# A helical minibinder on the sheet of a SnoaL-like protein

A tryptophan sits among tyrosine, phenylalanine and methionine side chains on the strands of the target, a SnoaL-like domain-containing protein. These strands and a proline-containing loop form the site for a 75-residue minibinder. All structures and binding effects described here are computed predictions, and none has been measured.

Target sequence: MSNPLLPVEKQFYAYNQHDLTAFVANFSDSFIAYRMPSTTPSLVGKQQLTDFYRTQRFNIPVLRAELISRSVLGNKVFDLETIHGLSDEPIESMAVFEVNDGLITTAWFYFK

Starting binder sequence: LEGLNLDEYILSPELREYIEEALRQVKKIFDFMEESNEEEIGEMTEEEKRESFQFIEDILRDLVAYIKELAEAAQ

Structure prediction before any mutation:
């Protein structure tokens, strides 16, 4: 059974490089994201993932995610982060990634 | 959910510490998710509230079950 960490580690590194192609490569074609607590998907598929990060994240030169802790439980990875550069104040967030077949298939995002 | 009692198991010191750390991580995860949901809950429908808290409970149940399996396998 493969360790689910690889695509999650790769997407985190690519995020901080603002490397869109390298970032998206870690997600499945069937990827779905949720911004919790909403039950309506916030992103469906690689095209929406690509468009969102191109226009709302990696267009910000100072954007940086700081990993506070990472927990791996089953096929899910729980990244507690502080995000710098999105607003005047750092934002605390948790990203929950579900990994199947070496790719991230689902993510749930919680913001404080 | 908080009903796991490690004293009911015979565990090596290494496995006990691993399980205790996993439980600390589960608590941090739960606390963050609950606090995040509470900040958003005023804009939610009743169905959205139910589903969001159900997701948190499901995650916790799965994590506790995984930890229990580790403790039982050590017997």

The binder faces the site with two helices and the loop between them. Each step edits the parent sequence, meaning the best design so far, and is judged against it. Edits always refer to binder residues.

## Aromatic contacts with the strands

Step 1. What happens when F55E replaces a phenylalanine on helix 2 with glutamate?

Result: A large predicted loss. In the parent sequence, binder F55 rests against target W108 and Y110, while the variant cannot be placed reliably on the target. A charged carboxylate is probably a poor substitute for a ring on this aromatic surface.

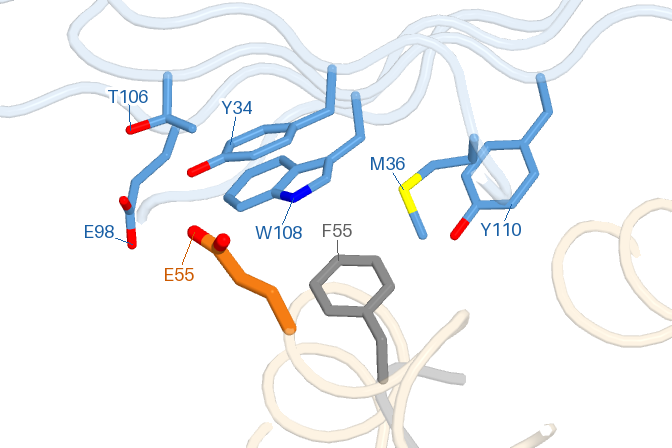
F55E laid onto the earlier design's pose, with the old side chain gray, the new one orange and target residues, including W108 and Y110, blue. These views use one predicted model apiece and draw its polar contacts as dashes; the text follows the consensus of the predictions, so the two can differ.

Step 2. How does F32Q, on helix 1, affect the design?

Result: The predicted loss is again large. Binder F32 reaches across target L80, E92, S93, M94, Y110 and K112, and with glutamine no dependable arrangement of the complex emerges. The polar amide presumably cannot replace the ring's broad nonpolar face.

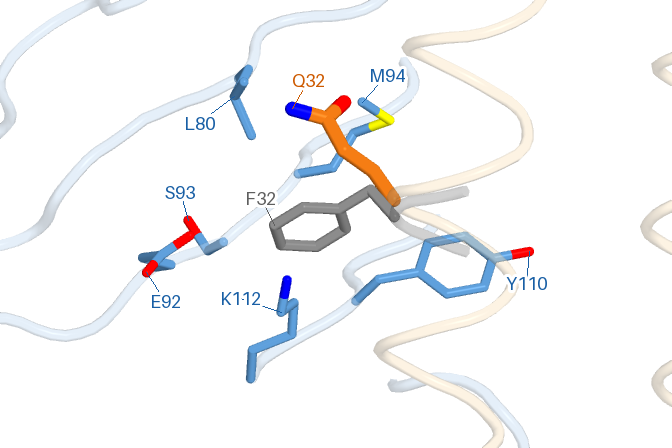
F32Q superimposed on the earlier pose, with target L80, M94, Y110 and K112.

## The proline loop and the neighboring sheet

Step 3. What does N37L do on helix 1?

Result: It gives a predicted gain and enters the parent sequence. Binder N37 only grazes target P37 and Y110, whereas leucine settles against both. A nonpolar side chain of similar size seems to suit these rings better, even though binder F55 loses its contact with target Y110.

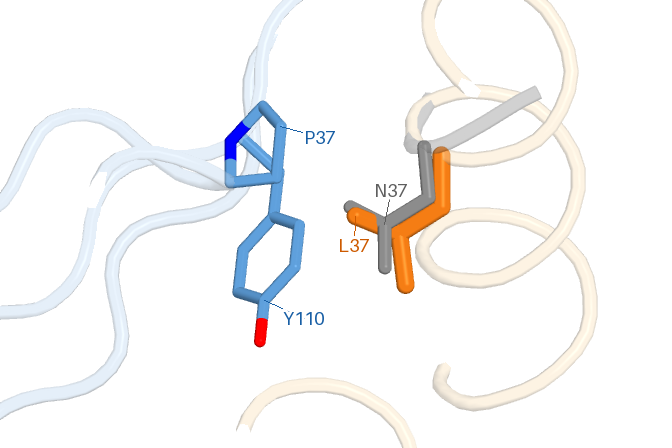
N37L beside target P37 and Y110.

Step 4. E48D shortens an acidic side chain on helix 2. What follows?

Result: A predicted loss, so binder E48 stays. Glutamate lies against target P37 and S38, but aspartate only brushes target T39. The shorter reach may be responsible. New hydrogen bonds from binder Q25 to target S71, and from binder S52 to the backbone of target P37, do not compensate.

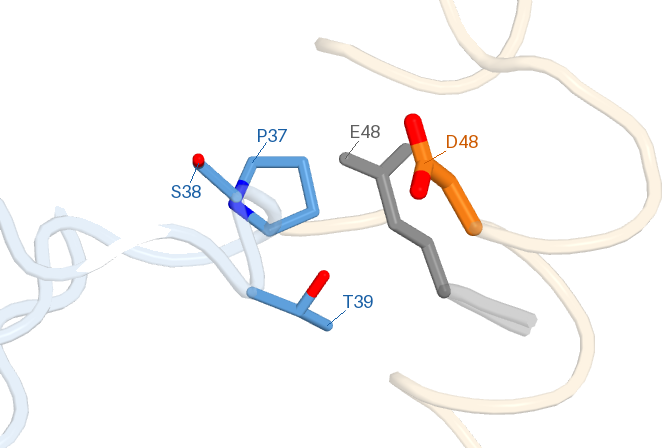
E48D with target P37, S38 and T39.

Step 5. How does the helix 1 pair F32I/E40Y fare?

Result: Together the edits bring a large predicted loss. Binder F32 covers the patch around target M94 and Y110, and binder E40 meets target P37, but the variant has no trustworthy placement. Removing the ring is a plausible cause given step 2, although neither edit is tested alone.

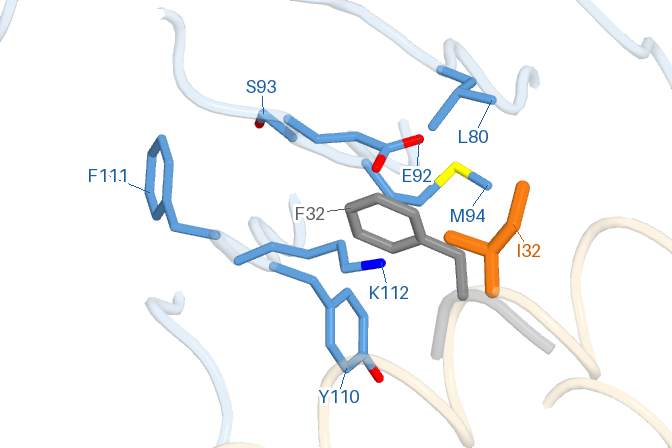
F32I among target L80, M94, Y110 and K112.

Step 6. What is the effect of a larger ring on helix 2, as in F55W?

Result: This is a large predicted loss. Binder F55 contacts target W108, and tryptophan adds target V96 and Y110, while binder E48 loses target P37. The contacts do not readily explain the size of the loss, though the bulkier ring might disturb how the helix sits.

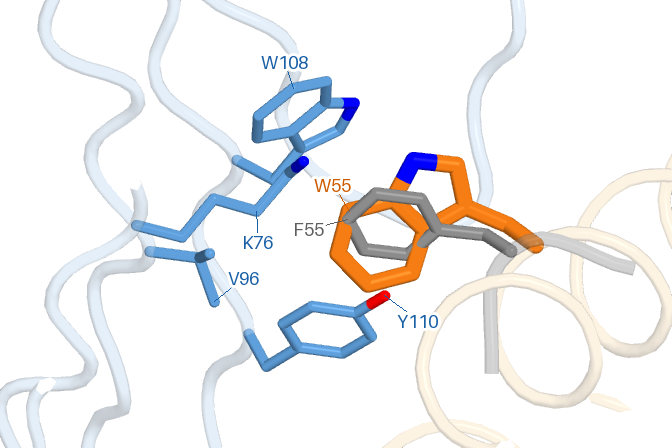
F55W with target K76, V96, W108 and Y110.

Step 7. L37I swaps leucine for its isomer on helix 1. How do they compare?

Result: Isoleucine shows a predicted loss, and leucine is retained. Both touch target P37 and Y110. Elsewhere, binder E48 loses target P37 and binder S52 gains a hydrogen bond to that proline's backbone. Branching closer to the main chain may fit less well, and isoleucine generally favors helices less than leucine does.

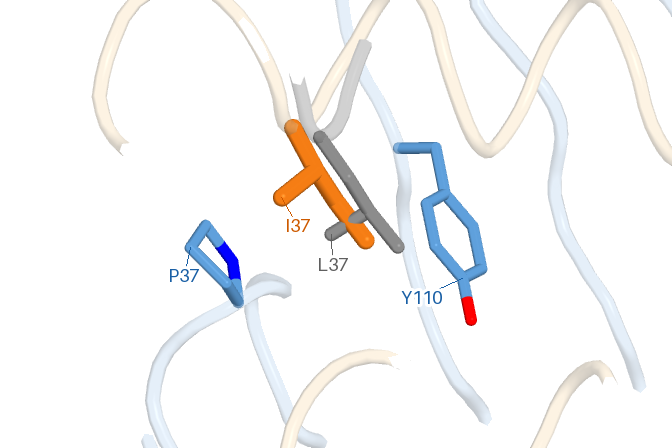
L37I next to target P37 and Y110.

## The F78 patch and the face of helix 2

Step 8. What comes of trimming a helix 1 side chain with I29V?

Result: A predicted gain, and I29V joins N37L in the parent sequence. Valine touches target F78 and M94 just as isoleucine does, so the contacts leave the gain unexplained. The smaller side chain may simply fit this nonpolar patch more comfortably.

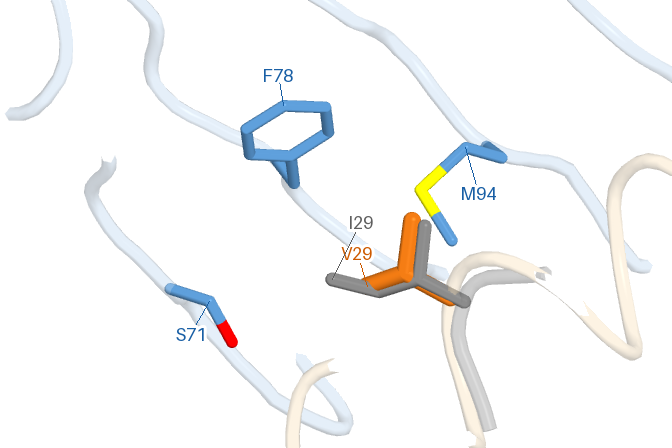
I29V with target S71, F78 and M94.

Step 9. How does the design respond to E48R/S52M on helix 2?

Result: It suffers a large predicted loss. Binder E48 lies along target P37 and S38, and binder S52 skims target M36 and P37, but the variant's position on the target is uncertain. Charge reversal, added bulk beside the loop or both could be responsible.

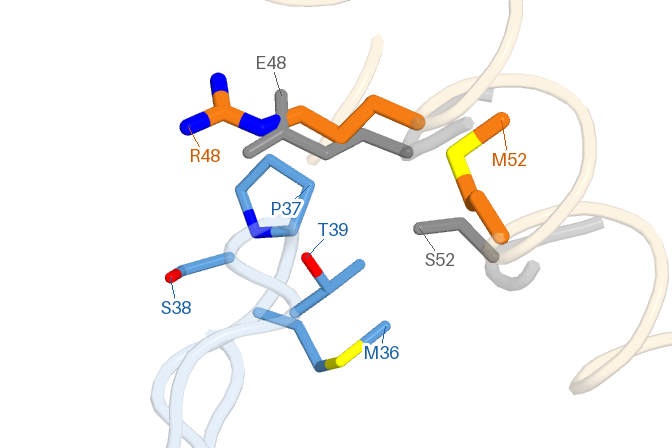
E48R/S52M near target M36, P37, S38 and T39.

Step 10. What happens when V29Y puts an aromatic ring on helix 1?

Result: A large loss is predicted. Tyrosine keeps valine's contacts with target F78 and M94 and adds hydrogen bonds to target S69 and S71. Other helix 1 contacts grow, but on helix 2, binder E48 loses target P37 and binder F55 loses target K76. With valine ahead of both isoleucine and tyrosine, space here appears limited.

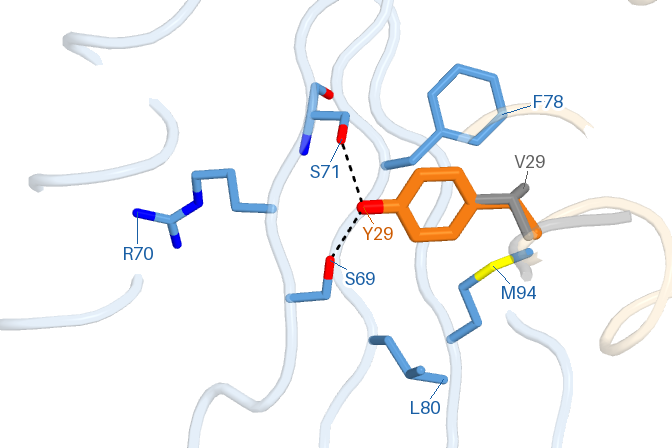
V29Y with target S69, S71, F78 and M94.

Step 11. F55G removes a helix 2 side chain altogether. What is the outcome?

Result: The edit causes a large predicted loss. Binder F55 now lies against target K76 and W108, whereas glycine makes no lasting contact. New polar interactions, including a salt bridge from binder D62 to target K76, do not make up for it. Glycine probably leaves the aromatic surface uncovered and may also loosen the helix.

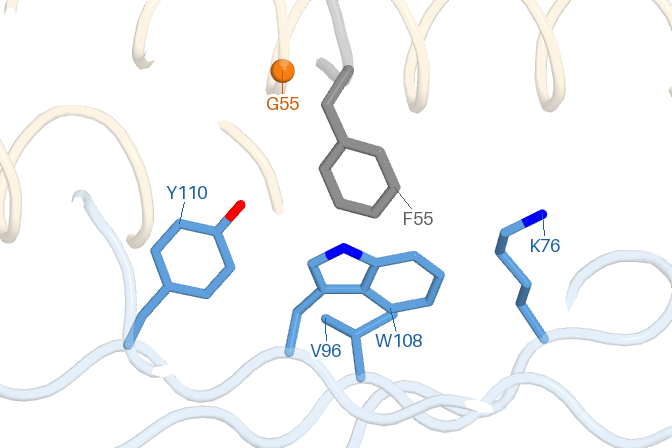
F55G with target K76, V96, W108 and Y110.

Step 12. What does E48F do opposite the target loop?

Result: Another large predicted loss. Binder E48 meets target P37 and S38, but phenylalanine finds no consistent partner. Glutamate's length and flexibility may suit this partly polar loop better than a rigid ring does.

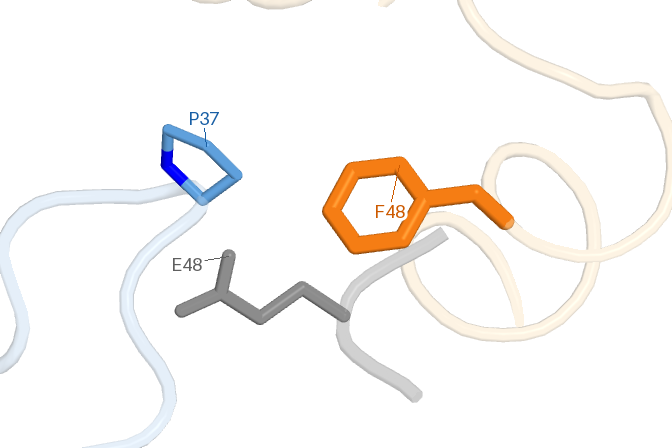
E48F near target P37, with the old binder laid onto the new pose.

## The edges of the site, around T39 and L73

Step 13. How does E47H/D62M, on helix 2, compare with the parent sequence?

Result: Predicted binding is essentially unchanged, and the edits are not kept. Binder H47 makes fuller contact with target T39 than glutamate does, and binder M62 does likewise with target L73, while binder E48 loses target P37. These changes may cancel, or each may matter little.

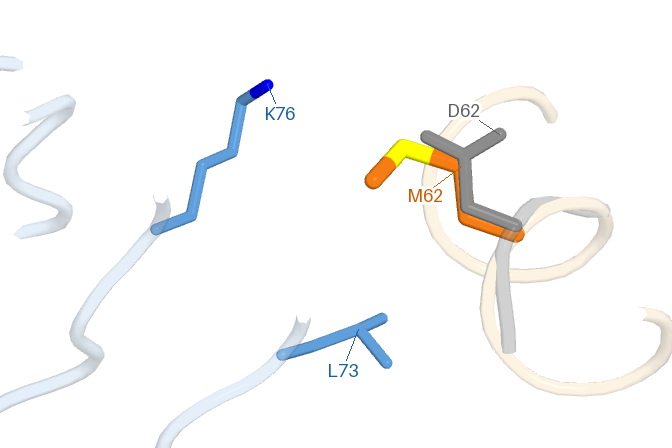
D62M beside target L73 and K76.

Step 14. What follows from F32R/L63P, with an edit on each helix?

Result: The pair produces a large predicted loss. Binder F32 spans the strands around target M94, and binder L63 touches target L73, but the variant cannot be positioned with confidence. Arginine brings charge to a largely nonpolar patch and proline tends to break helices, so either could be the cause.

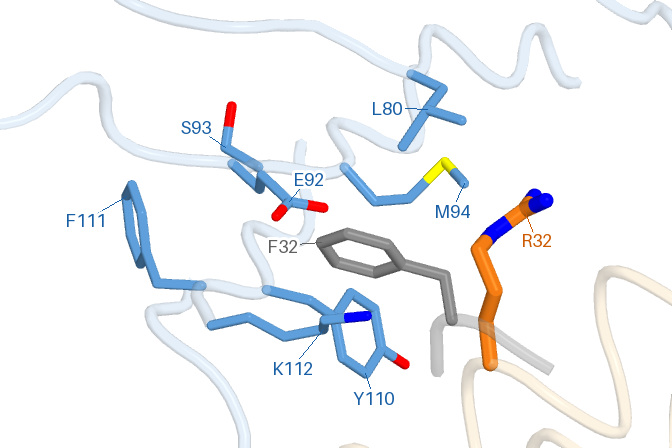
F32R overlaid on the earlier pose, with target L80, E92, M94 and Y110.

Step 15. M44V/D62V places valines in the binder's loop and helix 2. How does it fare?

Result: The predicted loss is large. Binder V44 retains methionine's contact with target P37, and binder V62 sits more fully against target L73. Binder L37 and S52 gain contacts with the target loop, while binder E48 and F55 lose target P37 and K76, respectively. These mixed changes offer no clear explanation, and neither edit can be singled out.

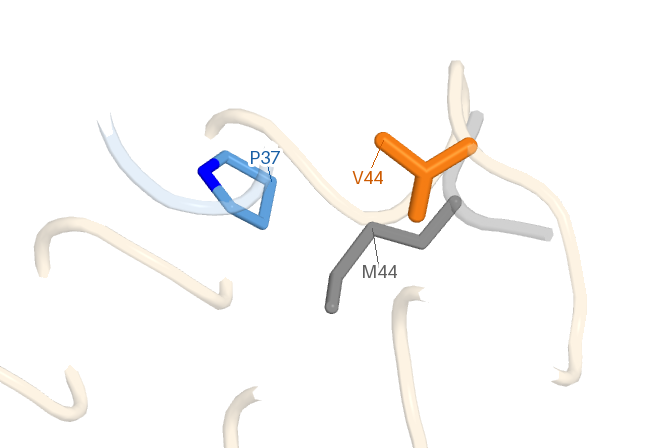
M44V next to target P37.

Step 16. What is the effect of the methyl group that S52T adds to helix 2?

Result: It leads to a predicted loss. Binder S52 lightly touches target M36 and P37, and threonine keeps only the faint M36 contact. Binder D62 gains target L73, but binder M33 loses target F78. The branched side chain may shift how the binder sits.

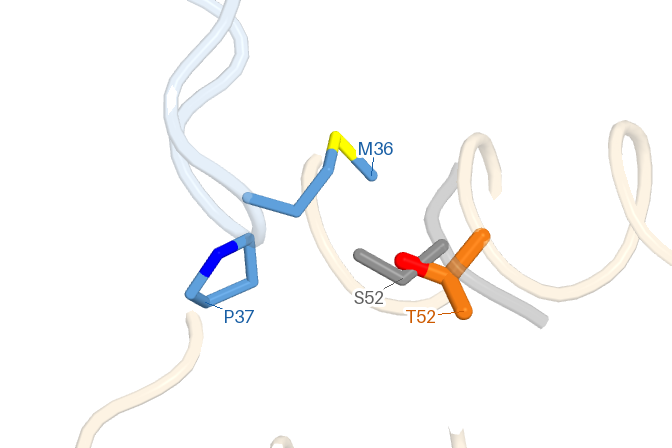
S52T with target M36 and P37.

## Across the sheet, from S71 to W108

Step 17. How does the design respond to V26F/E39L on helix 1?

Result: With a large predicted gain, and both edits pass into the parent sequence. Binder V26 has no stable contact, whereas phenylalanine reaches target S71, V72, L73 and F78. Binder L39 rests against target K112, which glutamate only grazes, and binder M33 adds target M94. The ring's new coverage is an appealing explanation, but the edits are not separated and share the credit.

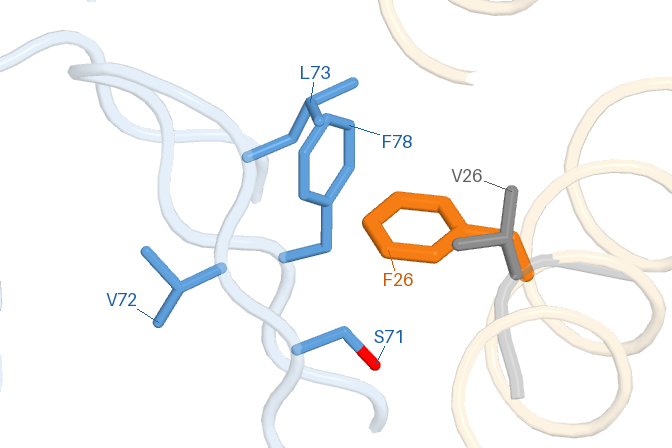
V26F with target S71, V72, L73 and F78.

Step 18. What do the polar edits Q25R/S52N do, one on each helix?

Result: The prediction stays about level, so the parent sequence stands. Binder Q25 hydrogen-bonds to target S71, and arginine bonds to the backbone of target R70 instead. Binder N52 turns serine's light touch on target P37 into closer packing and a backbone hydrogen bond. Such bonds may add little when they replace bonds to water.

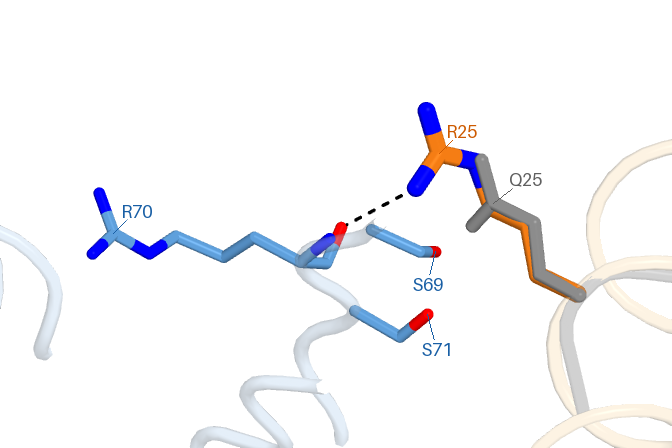
Q25R near target S69, R70 and S71.

Step 19. F55Y adds a hydroxyl to the ring on helix 2. What happens?

Result: No appreciable change is predicted, and binder F55 remains. Tyrosine meets target K76 and W108 as phenylalanine does. Set beside glutamate, glycine and tryptophan, this suggests that the position suits an aromatic ring of about this size.

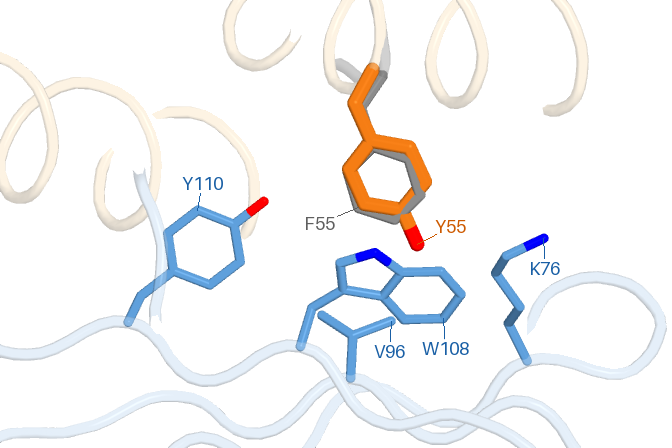
F55Y with target K76, V96, W108 and Y110.

## The whole interface

The best design overall is the one from step 17. It carries V26F/I29V/N37L/E39L and shows a large predicted gain over the start, with a confidently modelled interface.

Final binder sequence: LEGLNLDEYILSPELREYIEEALRQFKKVFDFMEESLELEIGEMTEEEKRESFQFIEDILRDLVAYIKELAEAAQ

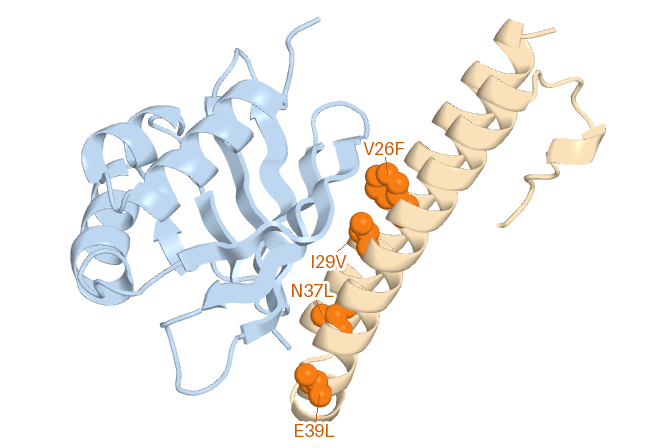
The final complex, with the target pale blue, the binder pale orange and the side chains changed by V26F/I29V/N37L/E39L as orange spheres.

The predictions favor a binder that covers the target's strands with nonpolar side chains of well-matched size. On helix 1, that means phenylalanine at 32 over target L80, M94 and Y110, a small valine at 29 against target F78 and M94, and leucine at 37 against target P37 and Y110. Binder F26, near target L73 and F78, and L39, beside target K112, are favored as a pair. Binder M33, E35, S36 and I59 also contact the target, though no step tests them.

On helix 2, the predictions favor phenylalanine or tyrosine at 55 against target W108, with glutamate at 48 and serine at 52 beside the target loop. Asparagine at 52 is tolerated alongside Q25R. They argue against removing the ring at 32, adding bulk at 29, branching near the backbone at 37 or 52, putting aspartate or phenylalanine at 48, and putting glutamate, glycine or tryptophan at 55. Extra contacts alone are a poor guide on this target, where predicted binding appears to depend on the size and shape of each side chain.